# Mutating a minibinder against a FabZ family dehydratase

The target was a 3-hydroxyacyl-ACP dehydratase FabZ family protein from Acetobacteraceae.

Target sequence: MRLETFEMLDRVTERTETRIATACRVPEESPVFEGHFPGYPLLPGVLMVEIMAQTAGWLMVERSGRTRMAVLAKVGEAKLRGQVRPGAALTAVAELIHDGSGYAVLRGELSEGTQKVAEVELTLKTFPFPVPELREAVVRRAEVLGL

Starting binder sequence: GVLSLEMLKKYPGFYVPLDEKAKEDKLKLKPVPMKDDNGKDMIVLLFTIAKNGDVGILVTIAENEEEVEEIYNFVKSIVSQ

A model of the two together, with the target as the first chain:
């Protein structure tokens, strides 16, 4: 995981047609922690949401047979239930609620061990890959993540 | 500055880490006009992000050319900080 470049996911651990789980480890040090917060470094809530959003996006890529991609269009109700510190090992789960015409609604959850630290409803816009080189880059990244 | 929490809040998207092949392809900012699944116009934007030698692609969407310009100017203002 590299917070400053939004590389949030380390690997995919489980996937079905409607559900995906990922794992990541929050780094001990990051430029992000210098401002959030001095003397008490915490993973910002927006990055907790980003972990779940990227997890959801990968489900949608794989559901399409790698012919479509998804971008985060709307963050619904987000609940931040716990603080996340440097070094934390996290599991994210995204579960498909609705697969619509050009969009999807998913529920995201983020956990540290057995403790749920966040949950969110996500709306993704889905569409065909705009250029073949982007699809190729996404497919190579999927393989790095274990998809 | 860091390309950043402000970007995530204002223009959410999908992030793709670059590898050596994507660097060779020189994926650059390139507005790609498309139709969404409902026949409405949309524009897909690709931003190549660099920080300390690390490079990634942020993919986001815009509704029209005016919004493309606004997003471009916002990203440029953040990178130059």
């Amino acid at each position: 995981m590299r917070l400053e470049t939004f590389e949030m996911l380390d690997r995919v651990t489980e996937r079905t047609e409607t559900r995906i789980a990922t794992a990541c480890r929050v780094p001990e040090e990051s430029p992000v922690f210098e401002g959030h917060f001095p003397g008490y470094p915490l993973l910002p809530g927006v990055l907790m949401v980003e972990i779940m959003a990227q997890t959801a996006g990968w489900l949608m890529v794989e559901r399409s047979g790698r012919t479509r991609m998804a971008v985060l269009a709307k963050v619904g109700e987000a609940k931040l239930r716990g603080q996340v510190r440097p070094g934390a090992a996290l599991t994210a789960v995204a579960e498909l609620i609705h697969d619509g015409s050009g969009y999807a609604v998913l529920r995201g959850e983020l956990s540290e061990g057995t403790q749920k630290v966040a949950e969110v409803e996500l709306t993704l816009k889905t569409f065909p890959f705009p250029v073949p080189e982007l699809r190729e880059a996404v497919v190579r990244r999927a393989e790095v993540l274990g998809l | 500055g860091v390309l950043s929490l402000e970007m995530l809040k204002k223009y959410p998207g999908f992030y793709v880490p670059l590898d050596e092949k994507a660097k060779e392809d020189k994926l650059k900012l390139k507005p790609v006009p498309m139709k969404d699944d409902n026949g409405k116009d949309m524009i897909v934007l690709l931003f190549t992000i660099a920080k300390n030698g690390d490079v990634g692609i942020l993919v986001t969407i815009a509704e029209n050319e005016e919004e493309v310009e606004e997003i471009y100017n916002f990203v440029k203002s953040i990178v130059s900080q």

All structures and binding outcomes described here were predicted from modeled complexes, not measured.

## Trial 1: V16A+D19T+M34F

Each trial mutated the best design so far, called the template. In the starting binder, Val16 on strand 1 touched target Ala137 and Val138, loop residue Asp19 formed a salt bridge with target Arg140, and Met34 on strand 2 lay against target Pro128 and Pro130.

With V16A+D19T+M34F, the predicted result was a looser binder than the template. Ala16 only grazed the target, Thr19 touched Arg140 without the charge pairing, and Phe34 traded the prolines for target Phe127. Thinner nonpolar packing may have been responsible.

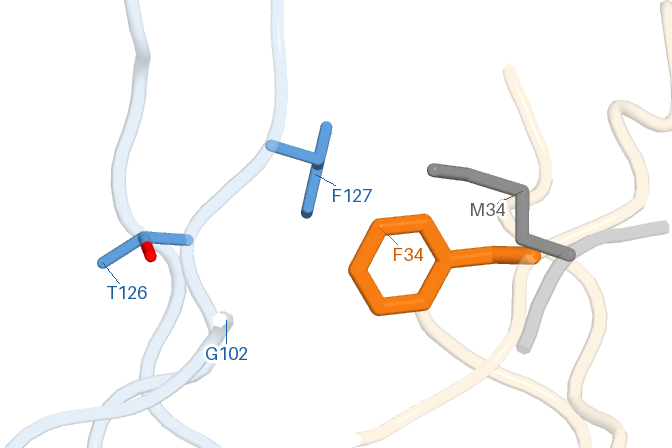
M34F near target Gly102, Thr126 and Phe127, with the old binder overlaid on the new pose; close-ups show old side chains in gray, new ones in orange and target residues in blue. Throughout, dashed lines are the polar contacts of just the one model drawn; the text goes by what most predictions agree on, which may be fewer bonds.

## Trial 2: L8Y+P12Y+P17E+V59D

Binder Leu8, in helix 1, touched target Phe6, Val46 and Glu50, and loop residue Pro12 touched target Leu72. On the binder's strands, Pro17 met target Glu7 and Arg141, while Val59 met target Met69, Val71 and Leu134.

Applied together, the four mutations yielded a far looser predicted binder. No reliable binding arrangement emerged, so the new contacts were unknown. Placing the charged Asp59 against a hydrophobic patch was one plausible cause.

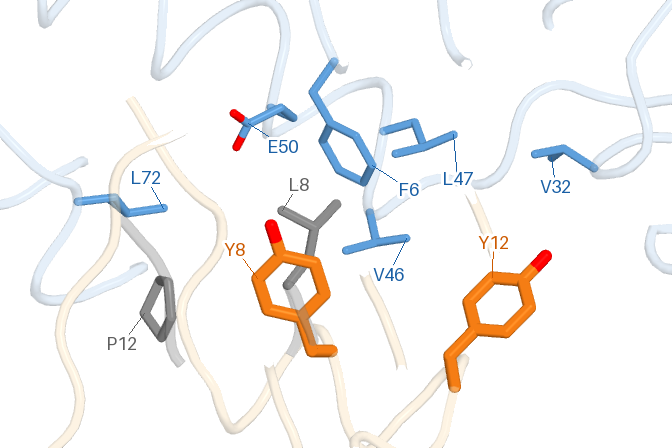
L8Y and P12Y near target Phe6, Val32, Val46, Leu47, Glu50 and Leu72.

## Trial 3: S4R+L5Y+V44W

Binder Ser4, in a loop, brushed target Phe6. Leu5 in helix 1 rested on target Pro44, Val46 and Leu47, and Val44 on strand 3 touched target Phe127 and Pro130.

Predicted affinity for this variant went down. The binder moved: Arg4 found no partner, Tyr5 touched target Val46 and Val75, and Trp44 additionally reached target Met69 and Val71. Binder Leu8 lost Phe6 and Glu50, suggesting that the larger side chains displaced existing packing.

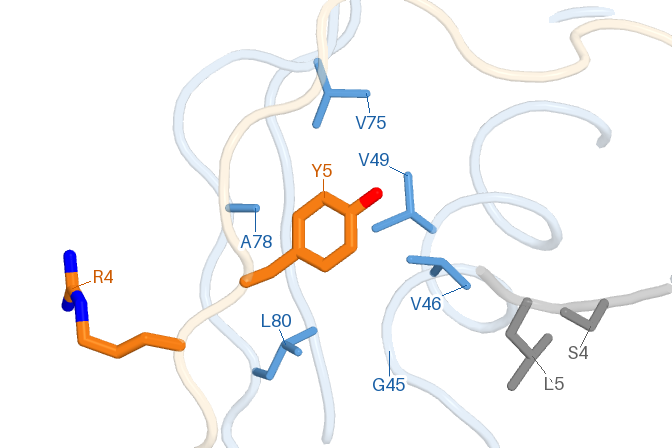
L5Y and S4R near target Gly45, Val46, Val49, Val75, Ala78 and Leu80, with the old binder overlaid on the new pose.

## Trial 4: S4V+F14M+M34E

Binder Ser4 skimmed target Phe6, and Met34 covered target Pro128 and Pro130. Phe14, on strand 1, lay among target Gly57, Trp58, Met69 and Val71.

These mutations left predicted affinity about as it was, and the template was kept. Val4 settled against Phe6, Met14 retained only Val71, and Glu34 scarcely reached Pro130. Gains and losses may have canceled.

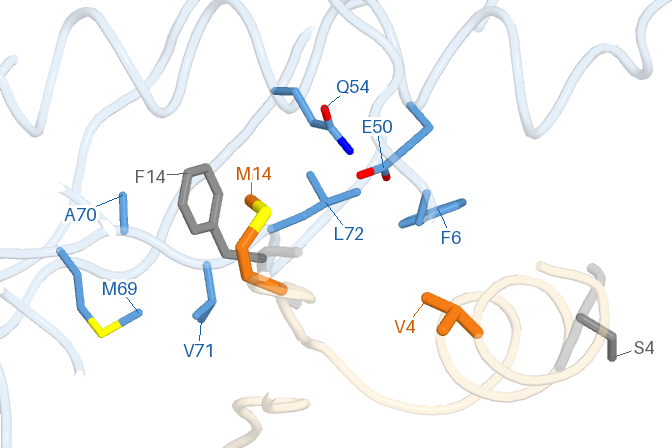
F14M and S4V near target Phe6, Glu50, Gln54 and Met69 through Leu72.

## Trial 5: D19N

Binder Asp19 paired with target Arg140, and this mutation replaced its carboxylate with a neutral amide.

With D19N, the binder likely ranked above the template, and it became the new template. Asn19 made no lasting contact, while binder Leu46 gained target Pro130 and binder Asp36 lost its packing with target Lys125. The contacts did not explain the gain, but the Arg140 salt bridge appeared dispensable.

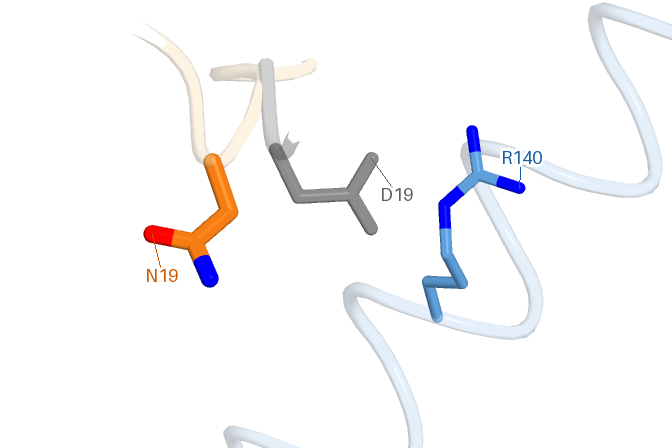
D19N beside target Arg140.

## Trial 6: L5K+F14Y+L18A+K30Y

Binder Leu5 covered target Pro44, Val46 and Leu47, and Phe14 touched target Trp58, Met69 and Val71. Loop residue Leu18 grazed target Ala137, and Lys30 on strand 2 formed a salt bridge with target Glu133.

The resulting binder was predicted to be looser than the template. It changed position, leaving Lys5, Tyr14 and Tyr30 without stable partners and Ala18 just brushing target Arg140. Adding polar groups at two hydrophobic contacts probably contributed.

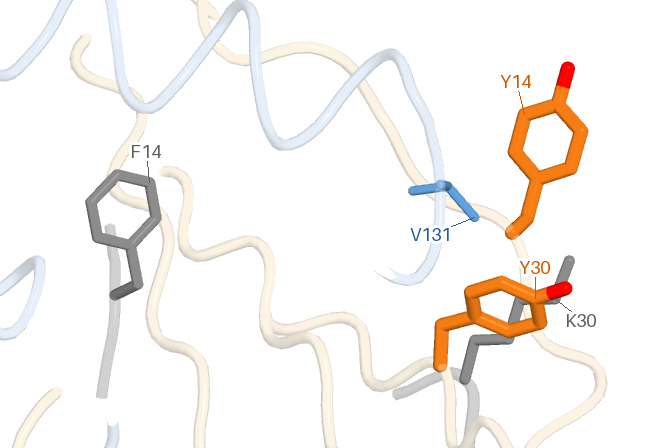
F14Y and K30Y with target Val131, the old binder overlaid on the new pose.

## Trial 7: L8I+L46R+I57M

Binder Leu8 touched target Phe6 and Glu50. Leu46 on strand 3 touched target Pro130, and Ile57 on strand 4 touched target Leu134.

This set yielded a much looser binder in the prediction. In a shifted complex, Ile8 met target Val49 and Leu80, Arg46 met target Val131, and Met57 kept Leu134. Either the beta-branched isoleucine in the helix or the charge facing a nonpolar surface could have upset the fit.

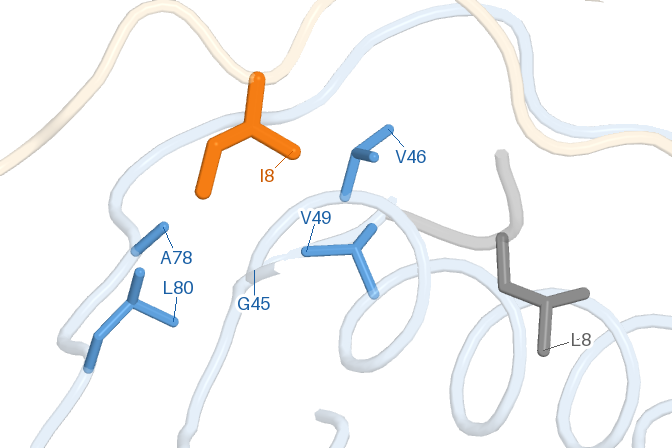
L8I near target Gly45, Val46, Val49, Ala78 and Leu80, with the old binder overlaid on the new pose.

## Trial 8: L8Y+L18Q+D37E+V44A

Binder Leu8 lay against target Phe6 and Glu50, Leu18 skimmed target Ala137, and Val44 touched target Phe127 and Pro130. Loop residue Asp37 paired with target Arg68 and touched Ser101 and Gly102.

Predicted affinity fell sharply. Gln18 hydrogen-bonded to target Arg140 and Glu37 preserved the aspartate's contacts, but Tyr8 exchanged Phe6 for target Val46, and Ala44 lost Phe127. Binder Ile61 also lost target Val71 and Lys125. The new hydrogen bond apparently could not offset the lost packing.

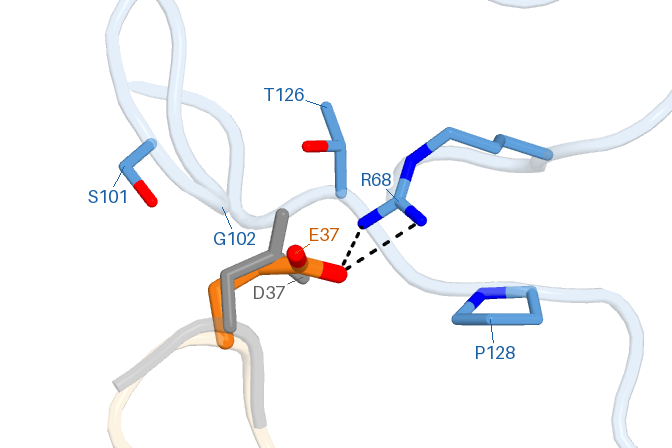
D37E near target Arg68, Ser101, Gly102, Thr126 and Pro128.

## Trial 9: V2H+L8K+F14V+D37L

Binder Val2, in the N-terminal loop, grazed target Glu4, and Leu8 touched target Phe6 and Glu50. Phe14 met target Trp58, Met69 and Val71, while Asp37 paired with target Arg68.

The four mutations greatly weakened predicted affinity. The binder was displaced, His2 and Lys8 had no regular partners, Val14 kept only Met69, and Leu37 touched only target Gly102. Hydrophobic contacts and a salt bridge vanished together, so their costs could not be separated.

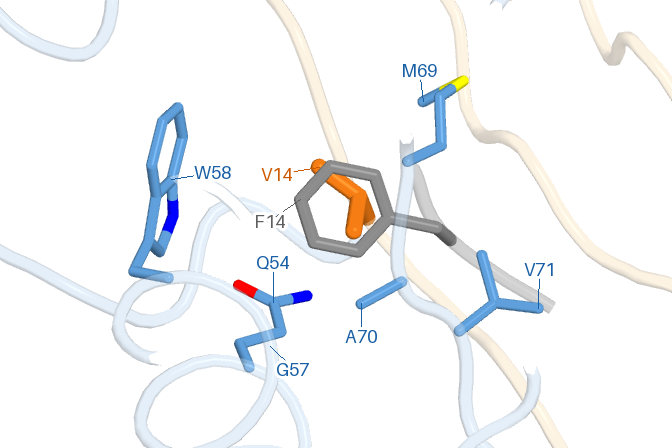
F14V near target Gln54, Gly57, Trp58, Met69, Ala70 and Val71.

## Trial 10: V2F

Binder Val2, which made only glancing contact with target Glu4, was replaced by phenylalanine.

With V2F, the binder likely ranked alongside the template, which was retained. Phe2 formed a backbone-to-backbone hydrogen bond with Glu4. Such a bond does not involve the side chain, and the ring seemed to add little.

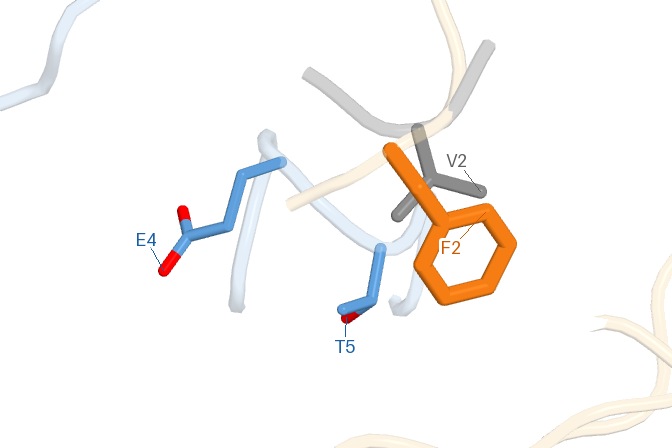
V2F beside target Glu4 and Thr5.

## Trial 11: V2F+K28E+K30R+G56L

Binder Val2 brushed target Glu4, and Lys30 paired with target Glu133. Lys28 on strand 2 and Gly56 on strand 4 had no consistent target contact.

The resulting binder was predicted to be tighter and became the template. Leu56 and the unchanged binder Leu3 both gained target Thr5, Arg30 rested on target Val131, Phe2 grazed Glu4 and Thr5, and Glu28 stayed clear. Because V2F alone had been neutral, the gain probably needed the other mutations, perhaps through the packing around Thr5.

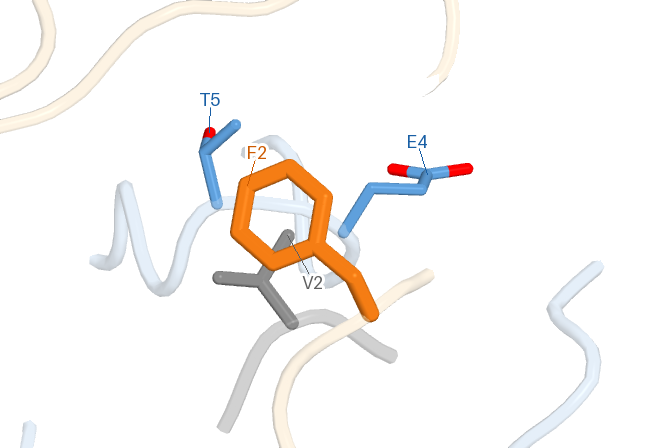
V2F beside target Glu4 and Thr5.

## Trial 12: E28K+R30K+V32I+L56G

Binder Glu28 had no target partner, Arg30 touched target Val131, and Leu56 touched target Thr5. Val32, on strand 2, touched target Pro130.

These mutations, three of them reversions, yielded a looser predicted binder. Lys30 regained target Glu133, Ile32 kept Pro130, and Lys28 stayed free, but neither Gly56 nor binder Leu3 reached Thr5. This supported a role for packing at Thr5, although no mutation was isolated.

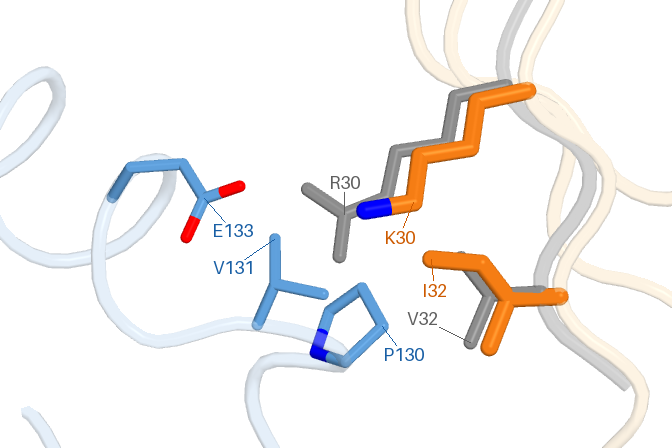
V32I and R30K near target Pro130, Val131 and Glu133.

## Trial 13: N19D

Binder Asn19, which had no lasting target contact, was returned to aspartate.

Predicted affinity stayed about the same, and the template kept Asn19. Asp19 did not recover its salt bridge with target Arg140. The earlier advantage of asparagine thus seemed to depend on the surrounding sequence.

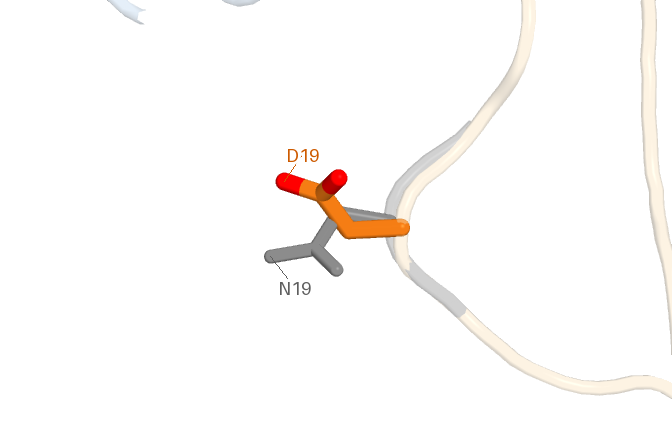
N19D, with no target residue close enough to be drawn.

## Trial 14: T60M+I61L+E66K

Binder Ile61, on strand 4, touched target Val71, Lys125 and Phe127. Neighboring Thr60 and Glu66 in helix 2 did not engage the target.

The three mutations improved predicted affinity and were carried forward. Leu61 kept the same partners, Met60 and Lys66 remained off the interface, and binder Phe2 settled against target Thr5. The contacts offered little explanation; a subtly better fit or an effect on the binder's fold was possible.

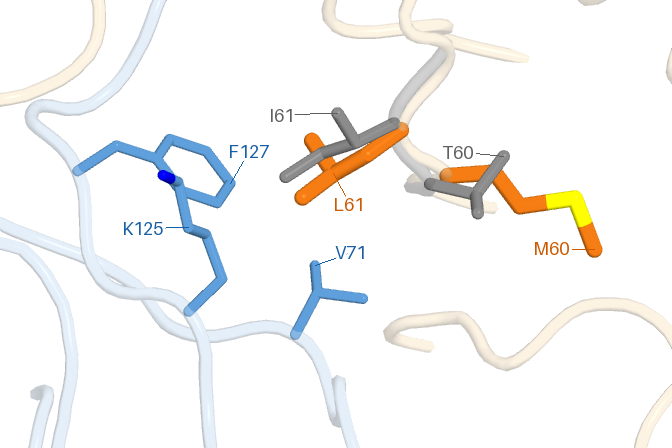
I61L and T60M near target Val71, Lys125 and Phe127.

## Trial 15: L8F+L18I+L61Y

Binder Leu8 touched target Phe6, Val46 and Glu50, Leu18 grazed target Ala137, and Leu61 met target Val71, Lys125 and Phe127.

With these mutations, the binder likely ranked far below the template. Phe8 exchanged Val46 for target Leu47, Tyr61 exchanged Phe127 for target Ala73, and Ile18 still only skimmed Ala137. Binder Leu3 and Leu5 lost target Thr5 and Val46, respectively. One or both rings may have been too bulky for sites that suited leucine.

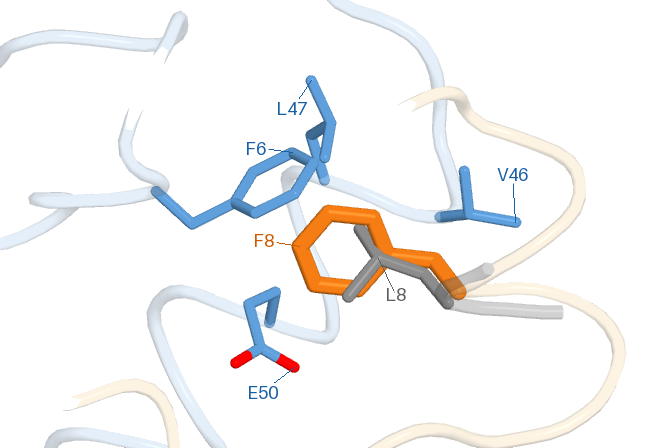
L8F near target Phe6, Val46, Leu47 and Glu50.

## Trial 16: P17L

Binder Pro17, on strand 1, rested against target Glu7 and Arg141.

P17L alone produced a far looser predicted binder. Leu17 touched target Thr5 and Glu7 but not Arg141, while binder Phe14 lost target Trp58 and binder Val16 lost target Val138. Proline's compact ring and restricted backbone probably held this strand in place for its neighbors.

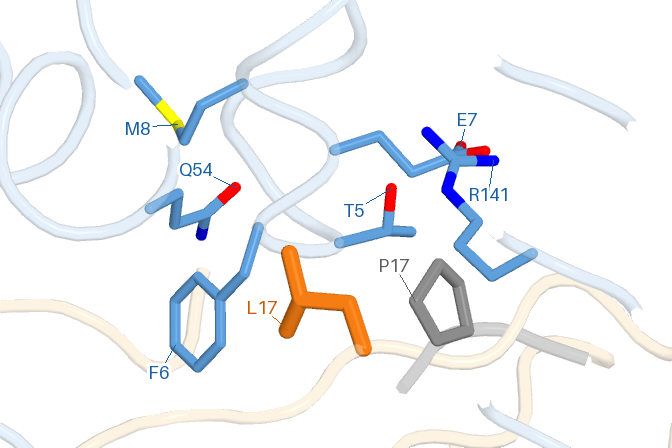
P17L near target Thr5, Phe6, Glu7, Met8, Gln54 and Arg141.

## Trial 17: L3H

Binder Leu3, in the N-terminal loop, lay against target Thr5 and Phe6.

L3H yielded a looser binder in the prediction. His3 held no contact, and binder Phe2, Leu8 and Lys9 lost target Thr5, Glu50 and Val46, respectively. The nonpolar leucine likely secured the loop and adjoining helix in a way the more polar imidazole could not.

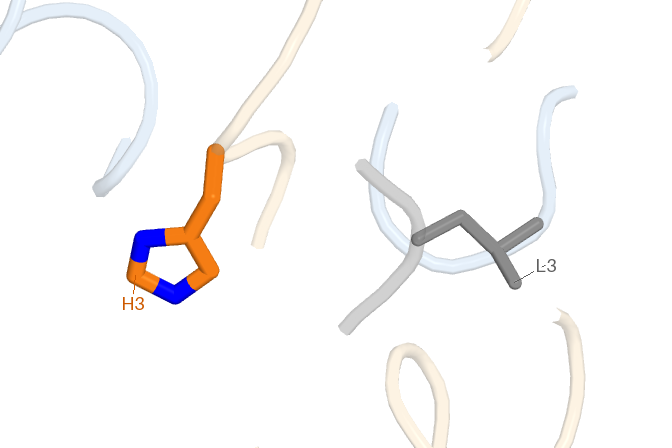
L3H, with the old binder overlaid on the new pose and no target residue close enough to be drawn.

## Trial 18: D37E

Binder Asp37 formed a salt bridge with target Arg68 and touched target Ser101 and Gly102.

Predicted affinity for the D37E variant was essentially unchanged, and the template stood. Glu37 kept these contacts, so the loop apparently accommodated either acidic side chain. This also suggested that the loss in trial 8 came from the accompanying mutations.

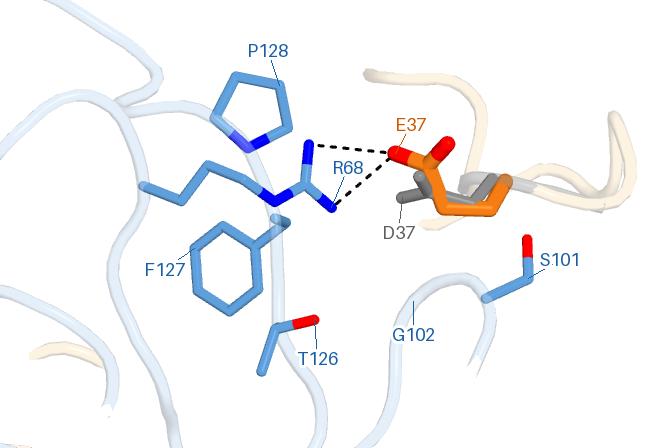
D37E near target Arg68, Ser101, Gly102, Thr126, Phe127 and Pro128.

## Trial 19: F2Y

Binder Phe2 touched target Thr5, and this mutation added a hydroxyl to its ring.

F2Y left predicted affinity about as it was and was not adopted. Tyr2 made no persistent contact, implying that this position contributed little.

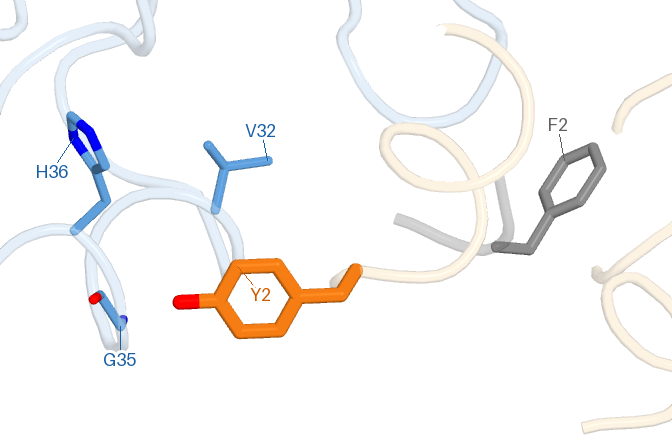
F2Y with target Val32, Gly35 and His36, the old binder overlaid on the new pose.

## The best design

The best design came from trial 14 and carried V2F+D19N+K28E+K30R+G56L+T60M+I61L+E66K. It was predicted to bind far better than the starting binder, with a confidently modeled interface.

Final binder sequence: GFLSLEMLKKYPGFYVPLNEKAKEDKLELRPVPMKDDNGKDMIVLLFTIAKNGDVLILVMLAENEKEVEEIYNFVKSIVSQ

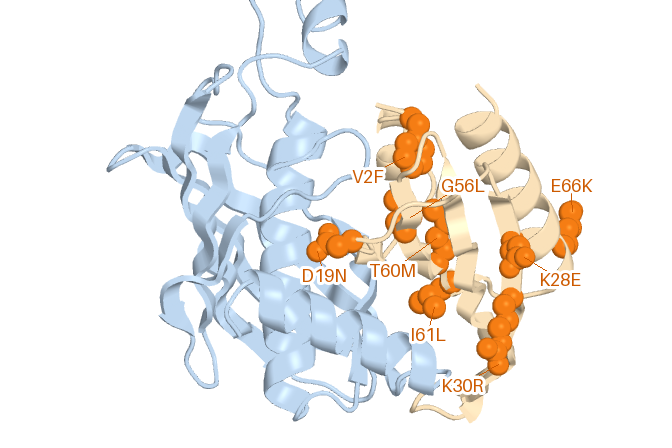
The final complex, with the target in pale blue, the binder in pale orange and side chains that differ from the start as orange spheres.

## What the predictions favored for this target

The predictions favored a broad, mostly nonpolar interface. Binder Leu3, Leu5, Leu8 and Leu56 covered target Thr5, Phe6, Pro44, Val46 and Leu47. Binder Phe14 met target Trp58 and Met69, and Pro17 met target Glu7 and Arg141. Medium-sized hydrophobic residues at binder positions 32, 34, 42, 44, 46, 57, 59 and 61 covered target Met69, Val71, Phe127, Pro128, Pro130 and Leu134.

Single mutations gave the firmest evidence, favoring proline over leucine at binder position 17 and leucine over histidine at position 3. Either acid suited position 37, opposite target Arg68, and position 2 was permissive. Salt bridges to target Arg140 and Glu133 appeared unnecessary.

The predictions argued against replacing binder Leu8, since every variant that did so fared far worse, although each carried other mutations. With the same caveat, they disfavored charges at binder positions 5, 46 and 59 and large aromatic rings at 5, 44 and 61, where compact aliphatic side chains were preferred.